# Reading a minibinder interface, change by change

A phenylalanine on a helix near the target's N-terminus marked one end of the binding site, with two of the binder's own phenylalanines resting against it. The target was UPF0102 protein J4N83_03035 from a Chloroflexota bacterium, and the binder was a 92-residue minibinder. All structures and binding effects described here were computed, not measured.

Target sequence: MTRSRKSLGAFGESYAVALLTRSGYRVLSRNVRLTSGEIDIVARDGETLVFVEVRTRQSDRFGSPEESVTRAKAQRLIDLGHEYVQAHDVTSEEWRIDVVALEVDRKGNVTRADLIKSAVG

Starting binder: MERIKLFNPDDPLIRAEQFAFKLYFGINEELGPDDFDELAEEIKKRVEEYLKEVPDDKEAKEFLEFVLKHFDEFIAYFKTVFELDKEEKKKQ

A model of the two together, with the target as the first chain:
Amino acid sequence: MTRSRKSLGAFGESYAVALLTRSGYRVLSRNVRLTSGEIDIVARDGETLVFVEVRTRQSDRFGSPEESVTRAKAQRLIDLGHEYVQAHDVTSEEWRIDVVALEVDRKGNVTRADLIKSAVG
Amino acid sequence: MERIKLFNPDDPLIRAEQFAFKLYFGINEELGPDDFDELAEEIKKRVEEYLKEVPDDKEAKEFLEFVLKHFDEFIAYFKTVFELDKEEKKKQ
């Protein structure tokens, strides 16, 4: 089974859906394309609407440090969240942005999976 | 901000799930089966084929048997992924 770097991101997003589902999230949609960009995953955590950004990194021999979302990316995610709720007529609902951070070794095994709730605010 | 670990990588069921999910992902990309039952059966078939090809590695054999034994305990999460993938394609 062969994966490219493009496939690593796609793999990470798909696996994140499985992980979120096991964690009790209700995943509603993936790769939601909006005017200002794309939301990786849209889900519910109870009554709260959650936009999930998936970050997948391949570890190396020295390990990769966990990266937080940059300020610019954080603002883009916030803008996407506002666009989504406007487009779906859910502006009155509570919502937040979470991050799923995955670390994958060279054999394709996920060695770390963190859910960071309210990662962008 | 709250950080939560989503799994214990040393949990045998998680290890089995990850192995099976790698097969799920590869089969879905390669073949694109029309329904989930077809995809799930292909996963099992490939695990069974691996079992026939590595008879002298006790540890690998036991792991692959564990994957098959516990398949039903994680397959529901793969179905969710499959259904969302199909919904995305309908919108395109």

The binder's first strand paired with the target strand around L115 and K117. Its first helix set F21 and F25 against that target phenylalanine, F11, while its third helix lay across target V17 and A18. Each variant was made from the best design so far, called the incumbent, and compared with it. Changes always refer to the binder.

## 1. L6Y/F7S/F25V

The L6Y/F7S/F25V variant's predicted affinity decreased, and the starting design remained the incumbent. In the binder's loop, Y6 reached target R22 but gave up D114 and L115, while S7 lost the phenylalanine's packing against target V110 and T111. On the first helix, V25 kept target F11 but lost A10 and S14. Thinner packing probably hurt, though no single change could be blamed.

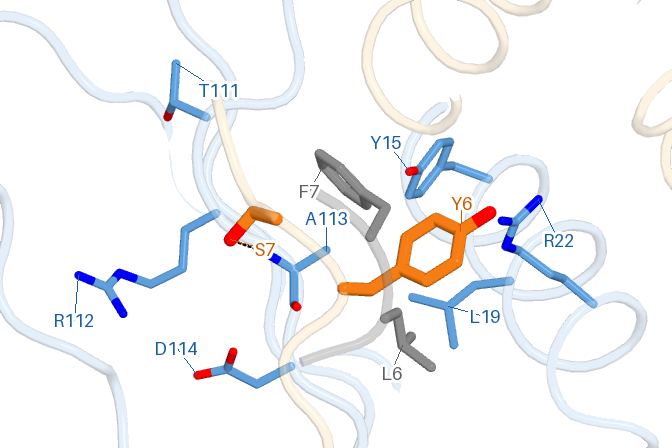
L6Y and F7S near target L19, R22, R112 and A113, with old side chains in gray, new ones in orange and target residues in blue. In every panel, a dashed line is a polar contact in that particular model; some don't hold up in repeat predictions, and the text doesn't count them.

## 2. Q18E/K52E/Y77H

As a result of Q18E/K52E/Y77H, computed affinity fell sharply. Binder Q18 had hydrogen-bonded to the backbone of target V110, and binder Y77 had covered target A18, T21 and R22. Binder K52, on the second helix, had no lasting contact. The variant could not be placed reliably, so the loss of glutamine's hydrogen-bond donor was only one possible cause.

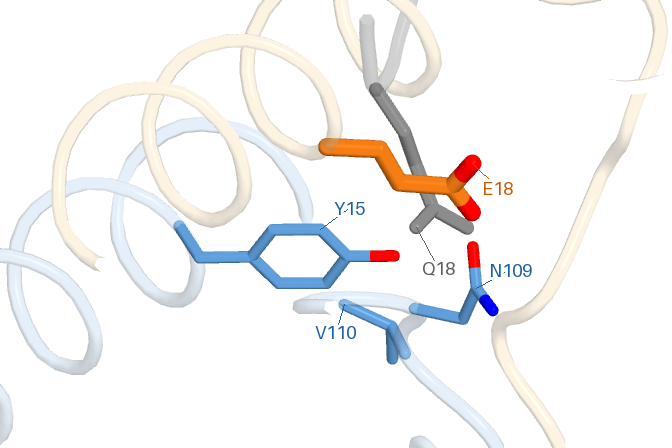
Q18E beside target Y15, N109 and V110.

## 3. F21Y/G26S/L84Y

When introduced into this binder, F21Y/G26S/L84Y severely impaired predicted binding, leaving no trustworthy model of the complex. Binder F21 had nestled among target F11, S14, Y15 and A18, and binder L84 against target V17, V27 and R30; position 26 had no steady partner. Either tyrosine may have crowded a snug site.

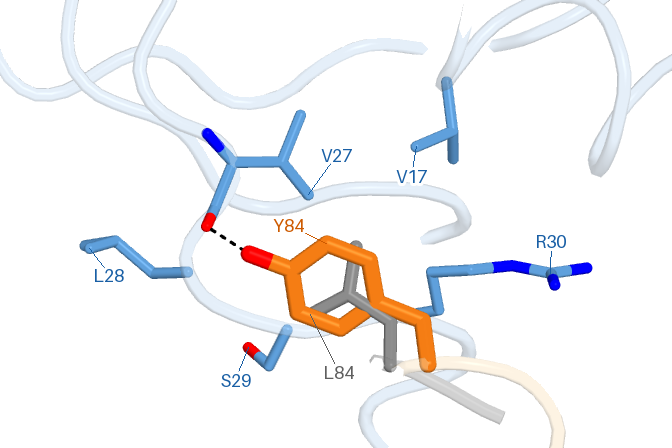
L84Y with target V17, V27, S29 and R30.

## 4. K22V

In a word, the prediction for K22V was neutral, and the change was not kept. The first-helix lysine had touched target F11 and G108 and hydrogen-bonded to N109 and the K107 backbone. Valine retained only the F11 contact, suggesting that those hydrogen bonds were dispensable or that nonpolar packing made up for them.

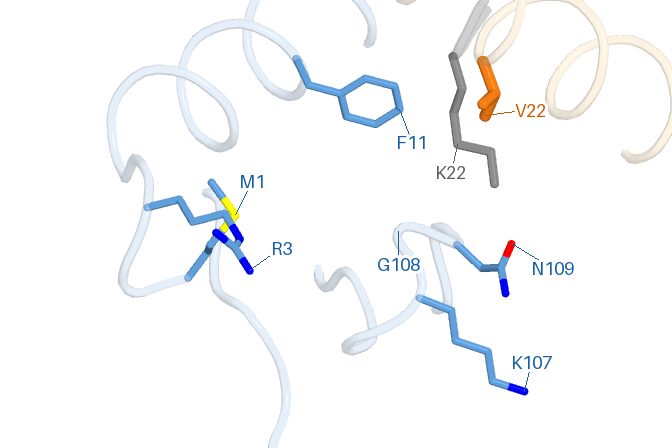
K22V near target F11, K107, G108 and N109.

## 5. K22Q

The K22Q variant was expected to bind far more weakly than the incumbent. No dependable binding arrangement emerged to show what replaced the lysine's contacts with target F11 and the K107–N109 loop. Since valine had shed the hydrogen bonds harmlessly, their loss alone could not explain this result.

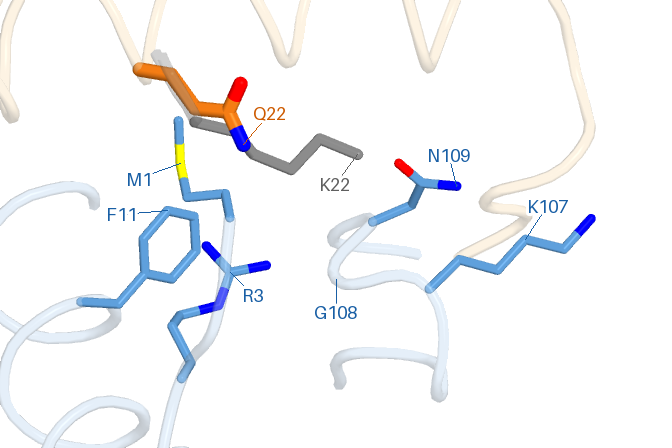
K22Q laid onto the earlier design's pose, near target F11 and K107–N109.

## 6. E2D/K22Y/T80V

Following E2D/K22Y/T80V, the target was predicted to be bound far less well than by the incumbent. Binder D2 kept its backbone bond to target K117 but no longer packed against it. Binder Y22 met target F11 and bonded to the backbone at G108 and N109, while position 80 still only grazed target V17 and T21. These modest differences did not account for so large a drop.

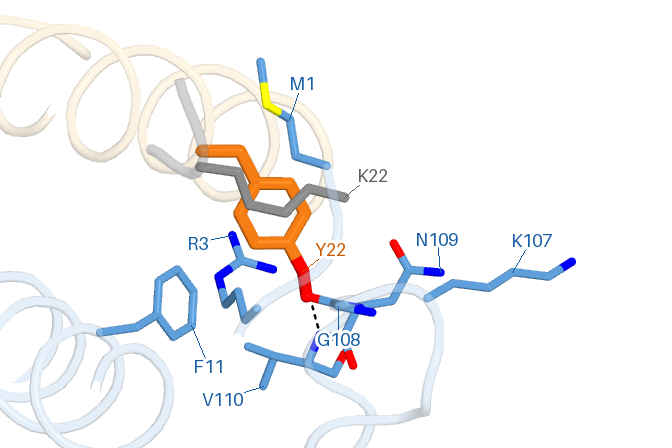
K22Y with target F11, G108, N109 and V110.

## 7. K5D

The K5D variant's modelled affinity decreased steeply, and its position on the target became uncertain. Binder K5, in the first strand, had merely brushed target A113 and D114. Reversing its charge beside the acidic D114 may have created repulsion, which can act without close packing.

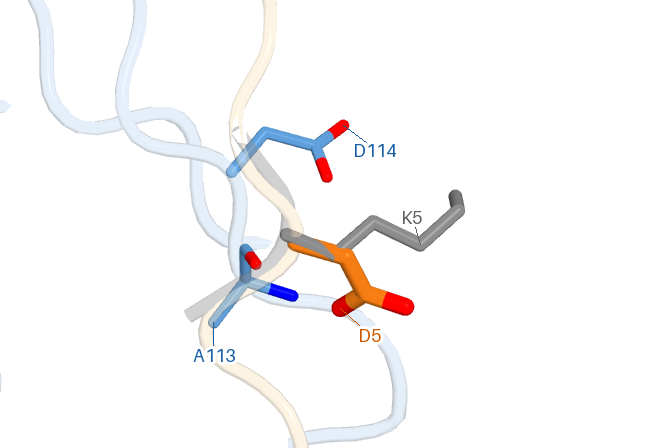
K5D next to target A113 and D114.

## 8. E17D/L84I/E88K

With E17D/L84I/E88K, predicted affinity dropped greatly, and no convincing complex was found. Binder E17 had formed a salt bridge with target R22, binder L84 had rested on target V17, V27 and R30, and binder E88 had hydrogen-bonded to target N31. Shorter reach, altered branching or reversed charge could each have contributed.

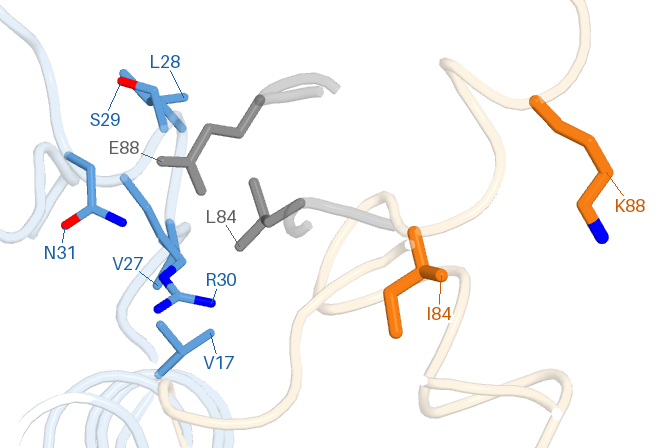
L84I and E88K laid onto the earlier design's pose, near target V17, V27, R30 and N31.

## 9. R3A/L6D/F21H

Introducing R3A/L6D/F21H impaired computed binding. Alanine removed binder R3's salt bridges to target E66 and D114, and aspartate at position 6 abandoned the patch around target L19 and L115. Binder H21 gained hydrogen bonds to target S14 and the Y15 backbone but lost A18. The new polar contacts apparently did not repay the combined losses.

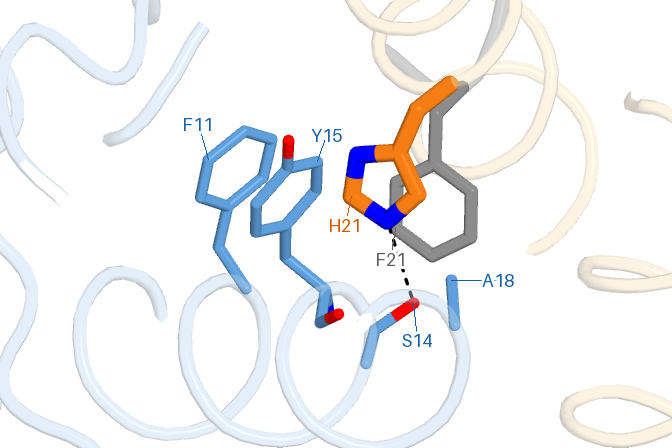
F21H among target F11, S14, Y15 and A18.

## 10. K22N/Y77W/V81Y

Summed up briefly, the forecast for K22N/Y77W/V81Y was much worse, with no credible placement on the target. Binder K22 had engaged the target's K107–N109 loop, while binder Y77 and V81 had both touched target A18. Larger rings may have held the third helix away from the target, but the asparagine could also have been responsible.

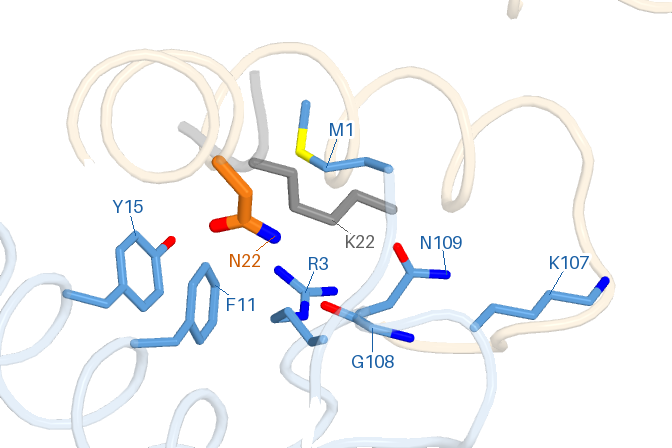
K22N laid onto the earlier design's pose, near target F11, Y15 and N109.

## 11. F21I

The F21I variant was predicted to show much weaker binding than the incumbent, and its bound geometry was unresolved. This lone change isolated the first-helix ring that had spanned target F11, S14, Y15 and A18. Isoleucine is also hydrophobic, so the site probably depended on phenylalanine's flat shape and reach.

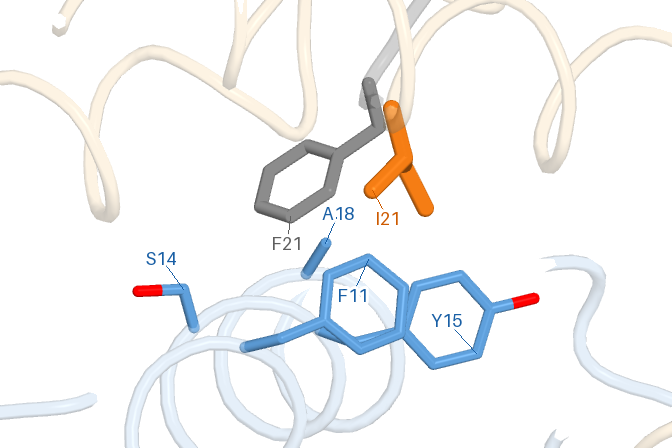
F21I facing target F11, S14, Y15 and A18.

## 12. V81A

After V81A, the target was expected to be bound better, and this variant became the incumbent. Valine on the third helix had touched target S14, V17 and A18, whereas alanine touched only V17. Binder Y77 also lost target A18. In exchange, binder T80 gained packing against target V17, binder D85 a hydrogen bond to target S14, and binder K91 one to the target R30 backbone. The small, helix-favoring alanine seemingly let the helix settle so that its neighbors could engage.

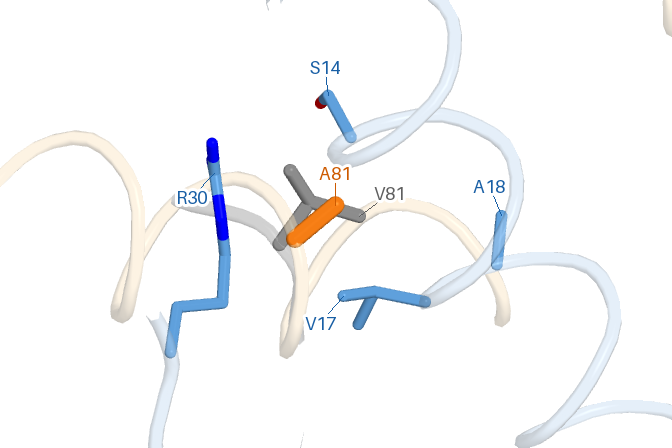
V81A with target S14, V17, A18 and R30.

## 13. K22Q

On the A81 background, the K22Q variant's predicted affinity decreased drastically. The lysine had contacted target F11, G108 and N109, and glutamine again left the complex ill defined. The penalty thus recurred on a second background, still without a structural explanation.

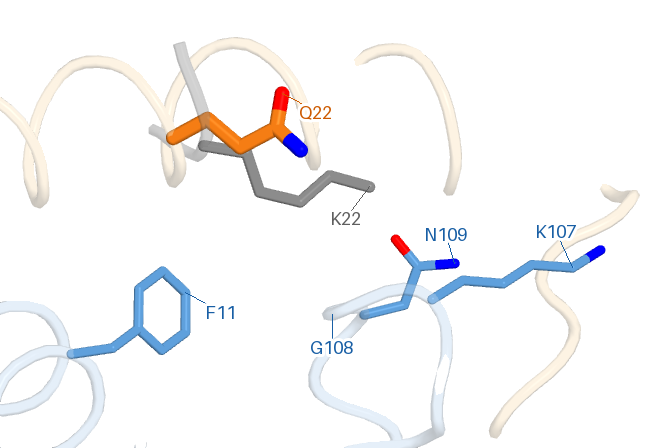
K22Q laid onto the earlier design's pose, beside target F11, G108 and N109.

## 14. E17D/Q18M/F21W

As a result of E17D/Q18M/F21W, all on the first helix, modelled affinity fell heavily. Binder D17 preserved the bonds to target Y15 and R22. However, binder M18 lost the hydrogen bond to the target V110 backbone, W21 lost target F11, and binder R3 lost a salt bridge to target E67. Positions 18 and 21 were the likelier culprits, though neither was isolated.

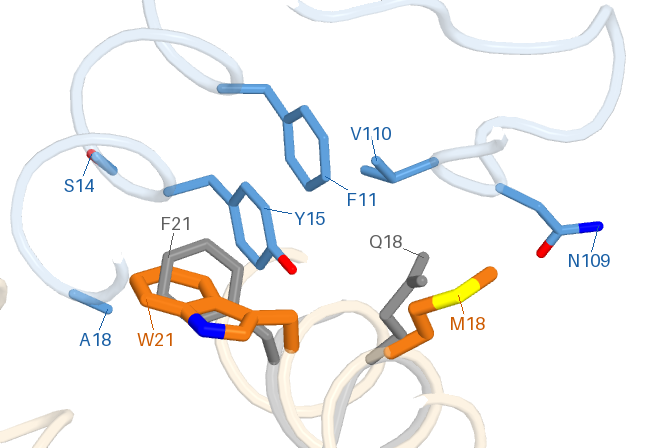
F21W and Q18M with target F11, Y15, A18 and V110.

## 15. E17Q

When placed in the incumbent, E17Q greatly impaired predicted binding. Glutamate had bonded to target Y15 and paired with target R22. The binder now shifted, and the neutral glutamine bonded to the target backbone at G108 and V110. Although binder D11 took over the salt bridge to R22, the original charge pair appeared important for positioning the first helix.

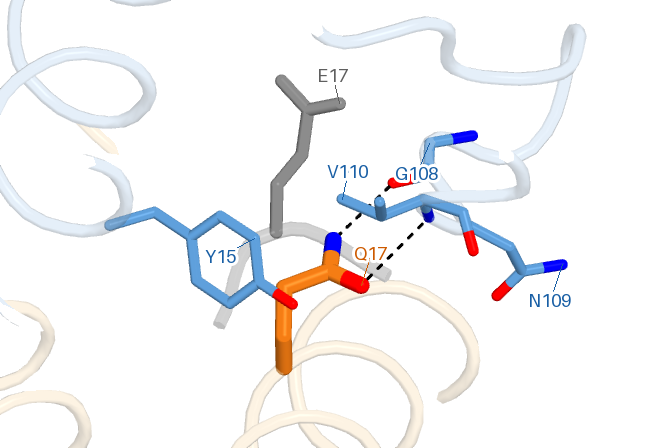
E17Q with the old binder laid onto the new pose, near target Y15, G108 and V110.

## 16. Y77F

The one-word verdict on Y77F's computed binding was neutral, so tyrosine stayed. Without its hydroxyl, the ring left target T21, kept R22 and gained Y15, A18 and L19. Meanwhile, binder D85 lost its bonds to target S14 and R30. Gains and losses plausibly cancelled.

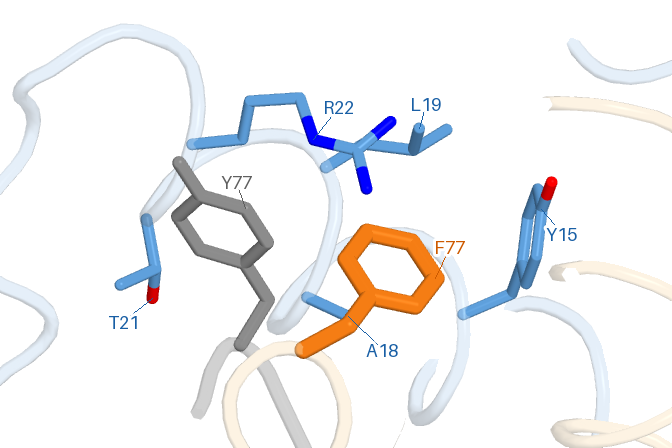
Y77F among target Y15, A18, L19, T21 and R22.

## 17. L6I/Q18H/K91E

The L6I/Q18H/K91E variant was expected to bind more strongly than the incumbent and replaced it. Binder I6 preserved leucine's contacts around target L19 and L115 and added a hydrogen bond from its own backbone to target R22. Binder H18 kept the bond to target V110 while adding packing against Y15 and N109. At the end of the third helix, E91 gave up lysine's bonds to target R30 and N31. A better fit at positions 6 and 18 may have outweighed that loss, but the credit belonged to the set.

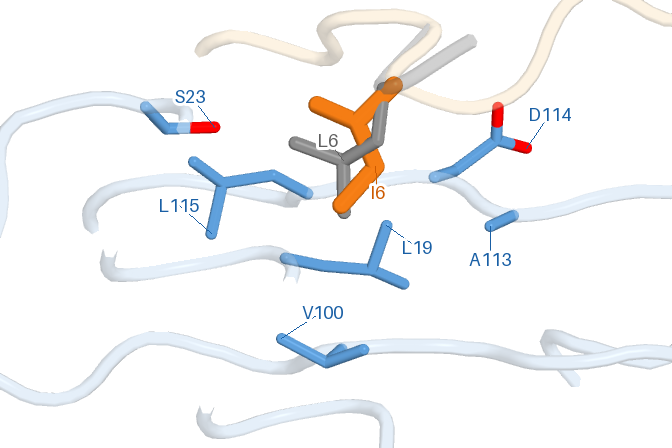
L6I with target L19, A113, D114 and L115.

## 18. M1Q/I6L/F36W

Following M1Q/I6L/F36W, the target was predicted to be bound far worse, in no well-defined orientation. Binder M1 had covered target I116 and A119, nonpolar partners less suited to glutamine, while binder F36 on the second helix had no stable target contact. Leucine at position 6 had been compatible with earlier complexes, which cast some suspicion on the other changes.

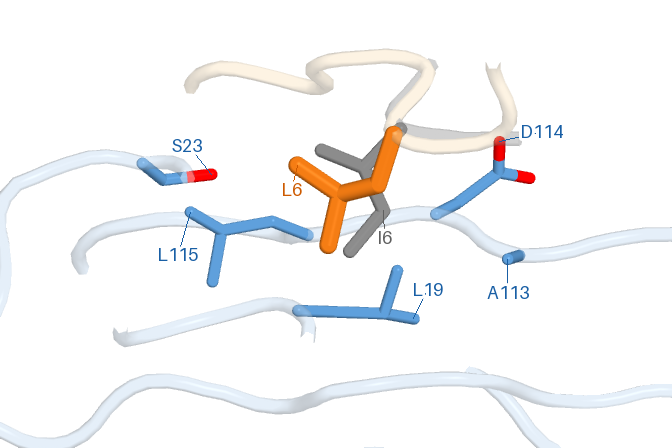
I6L beside target L19, S23, A113 and L115.

## 19. D11N/K22Q/L84F

The D11N/K22Q/L84F variant's computed affinity plunged, no reliable complex emerged, and the incumbent stood. Binder D11 had no persistent partner, binder K22 had met target F11 and N109, and binder L84 had lain against target V17, S29 and R30. Given its earlier behavior alone, K22Q may have sufficed to cause the drop.

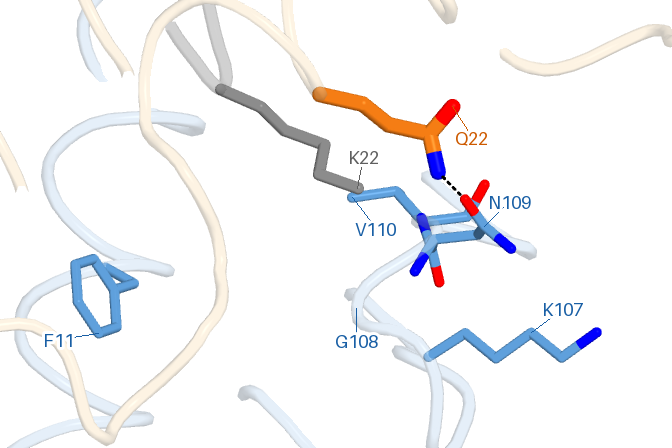
K22Q near target F11, N109 and V110.

## The resulting design

The best design was variant 17, which carried L6I/Q18H/V81A/K91E relative to the start. It was predicted to bind far better than the starting binder, and its interface was modelled with confidence.

Final binder: MERIKIFNPDDPLIRAEHFAFKLYFGINEELGPDDFDELAEEIKKRVEEYLKEVPDDKEAKEFLEFVLKHFDEFIAYFKTAFELDKEEKKEQ

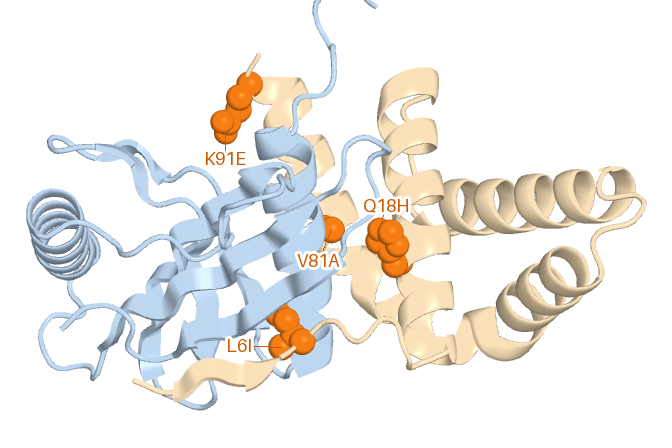
The final complex, with the target in pale blue, the binder in pale orange and side chains that differ from the start as orange spheres.

## What this target wanted from a binder

Along target A113–K117, the predictions favored backbone pairing supported by nonpolar binder side chains: M1, I4, isoleucine or leucine at 6, and F7. Near target D114 they favored basic residues at binder positions 3 and 5, and strongly disfavored aspartate at 5.

On the binder's first helix, they favored phenylalanines at 21 and 25 against target F11, an acidic residue at 17 facing target R22, and a hydrogen-bond donor such as histidine at 18 for the target V110 backbone. Position 22 accepted lysine or valine. E17Q, F21I and K22Q were the clearest changes to avoid here, as each sharply lowered predicted binding on its own.

On the third helix, the predictions favored a small alanine at 81 over target V17 and accepted tyrosine or phenylalanine at 77. The best design also kept L84, with D85 and E88 supplying polar contacts to target S14, R30 and N31. Aromatic residues at binder positions 81 and 84 appeared only in poorly ranked combinations, so the case against them was suggestive rather than settled.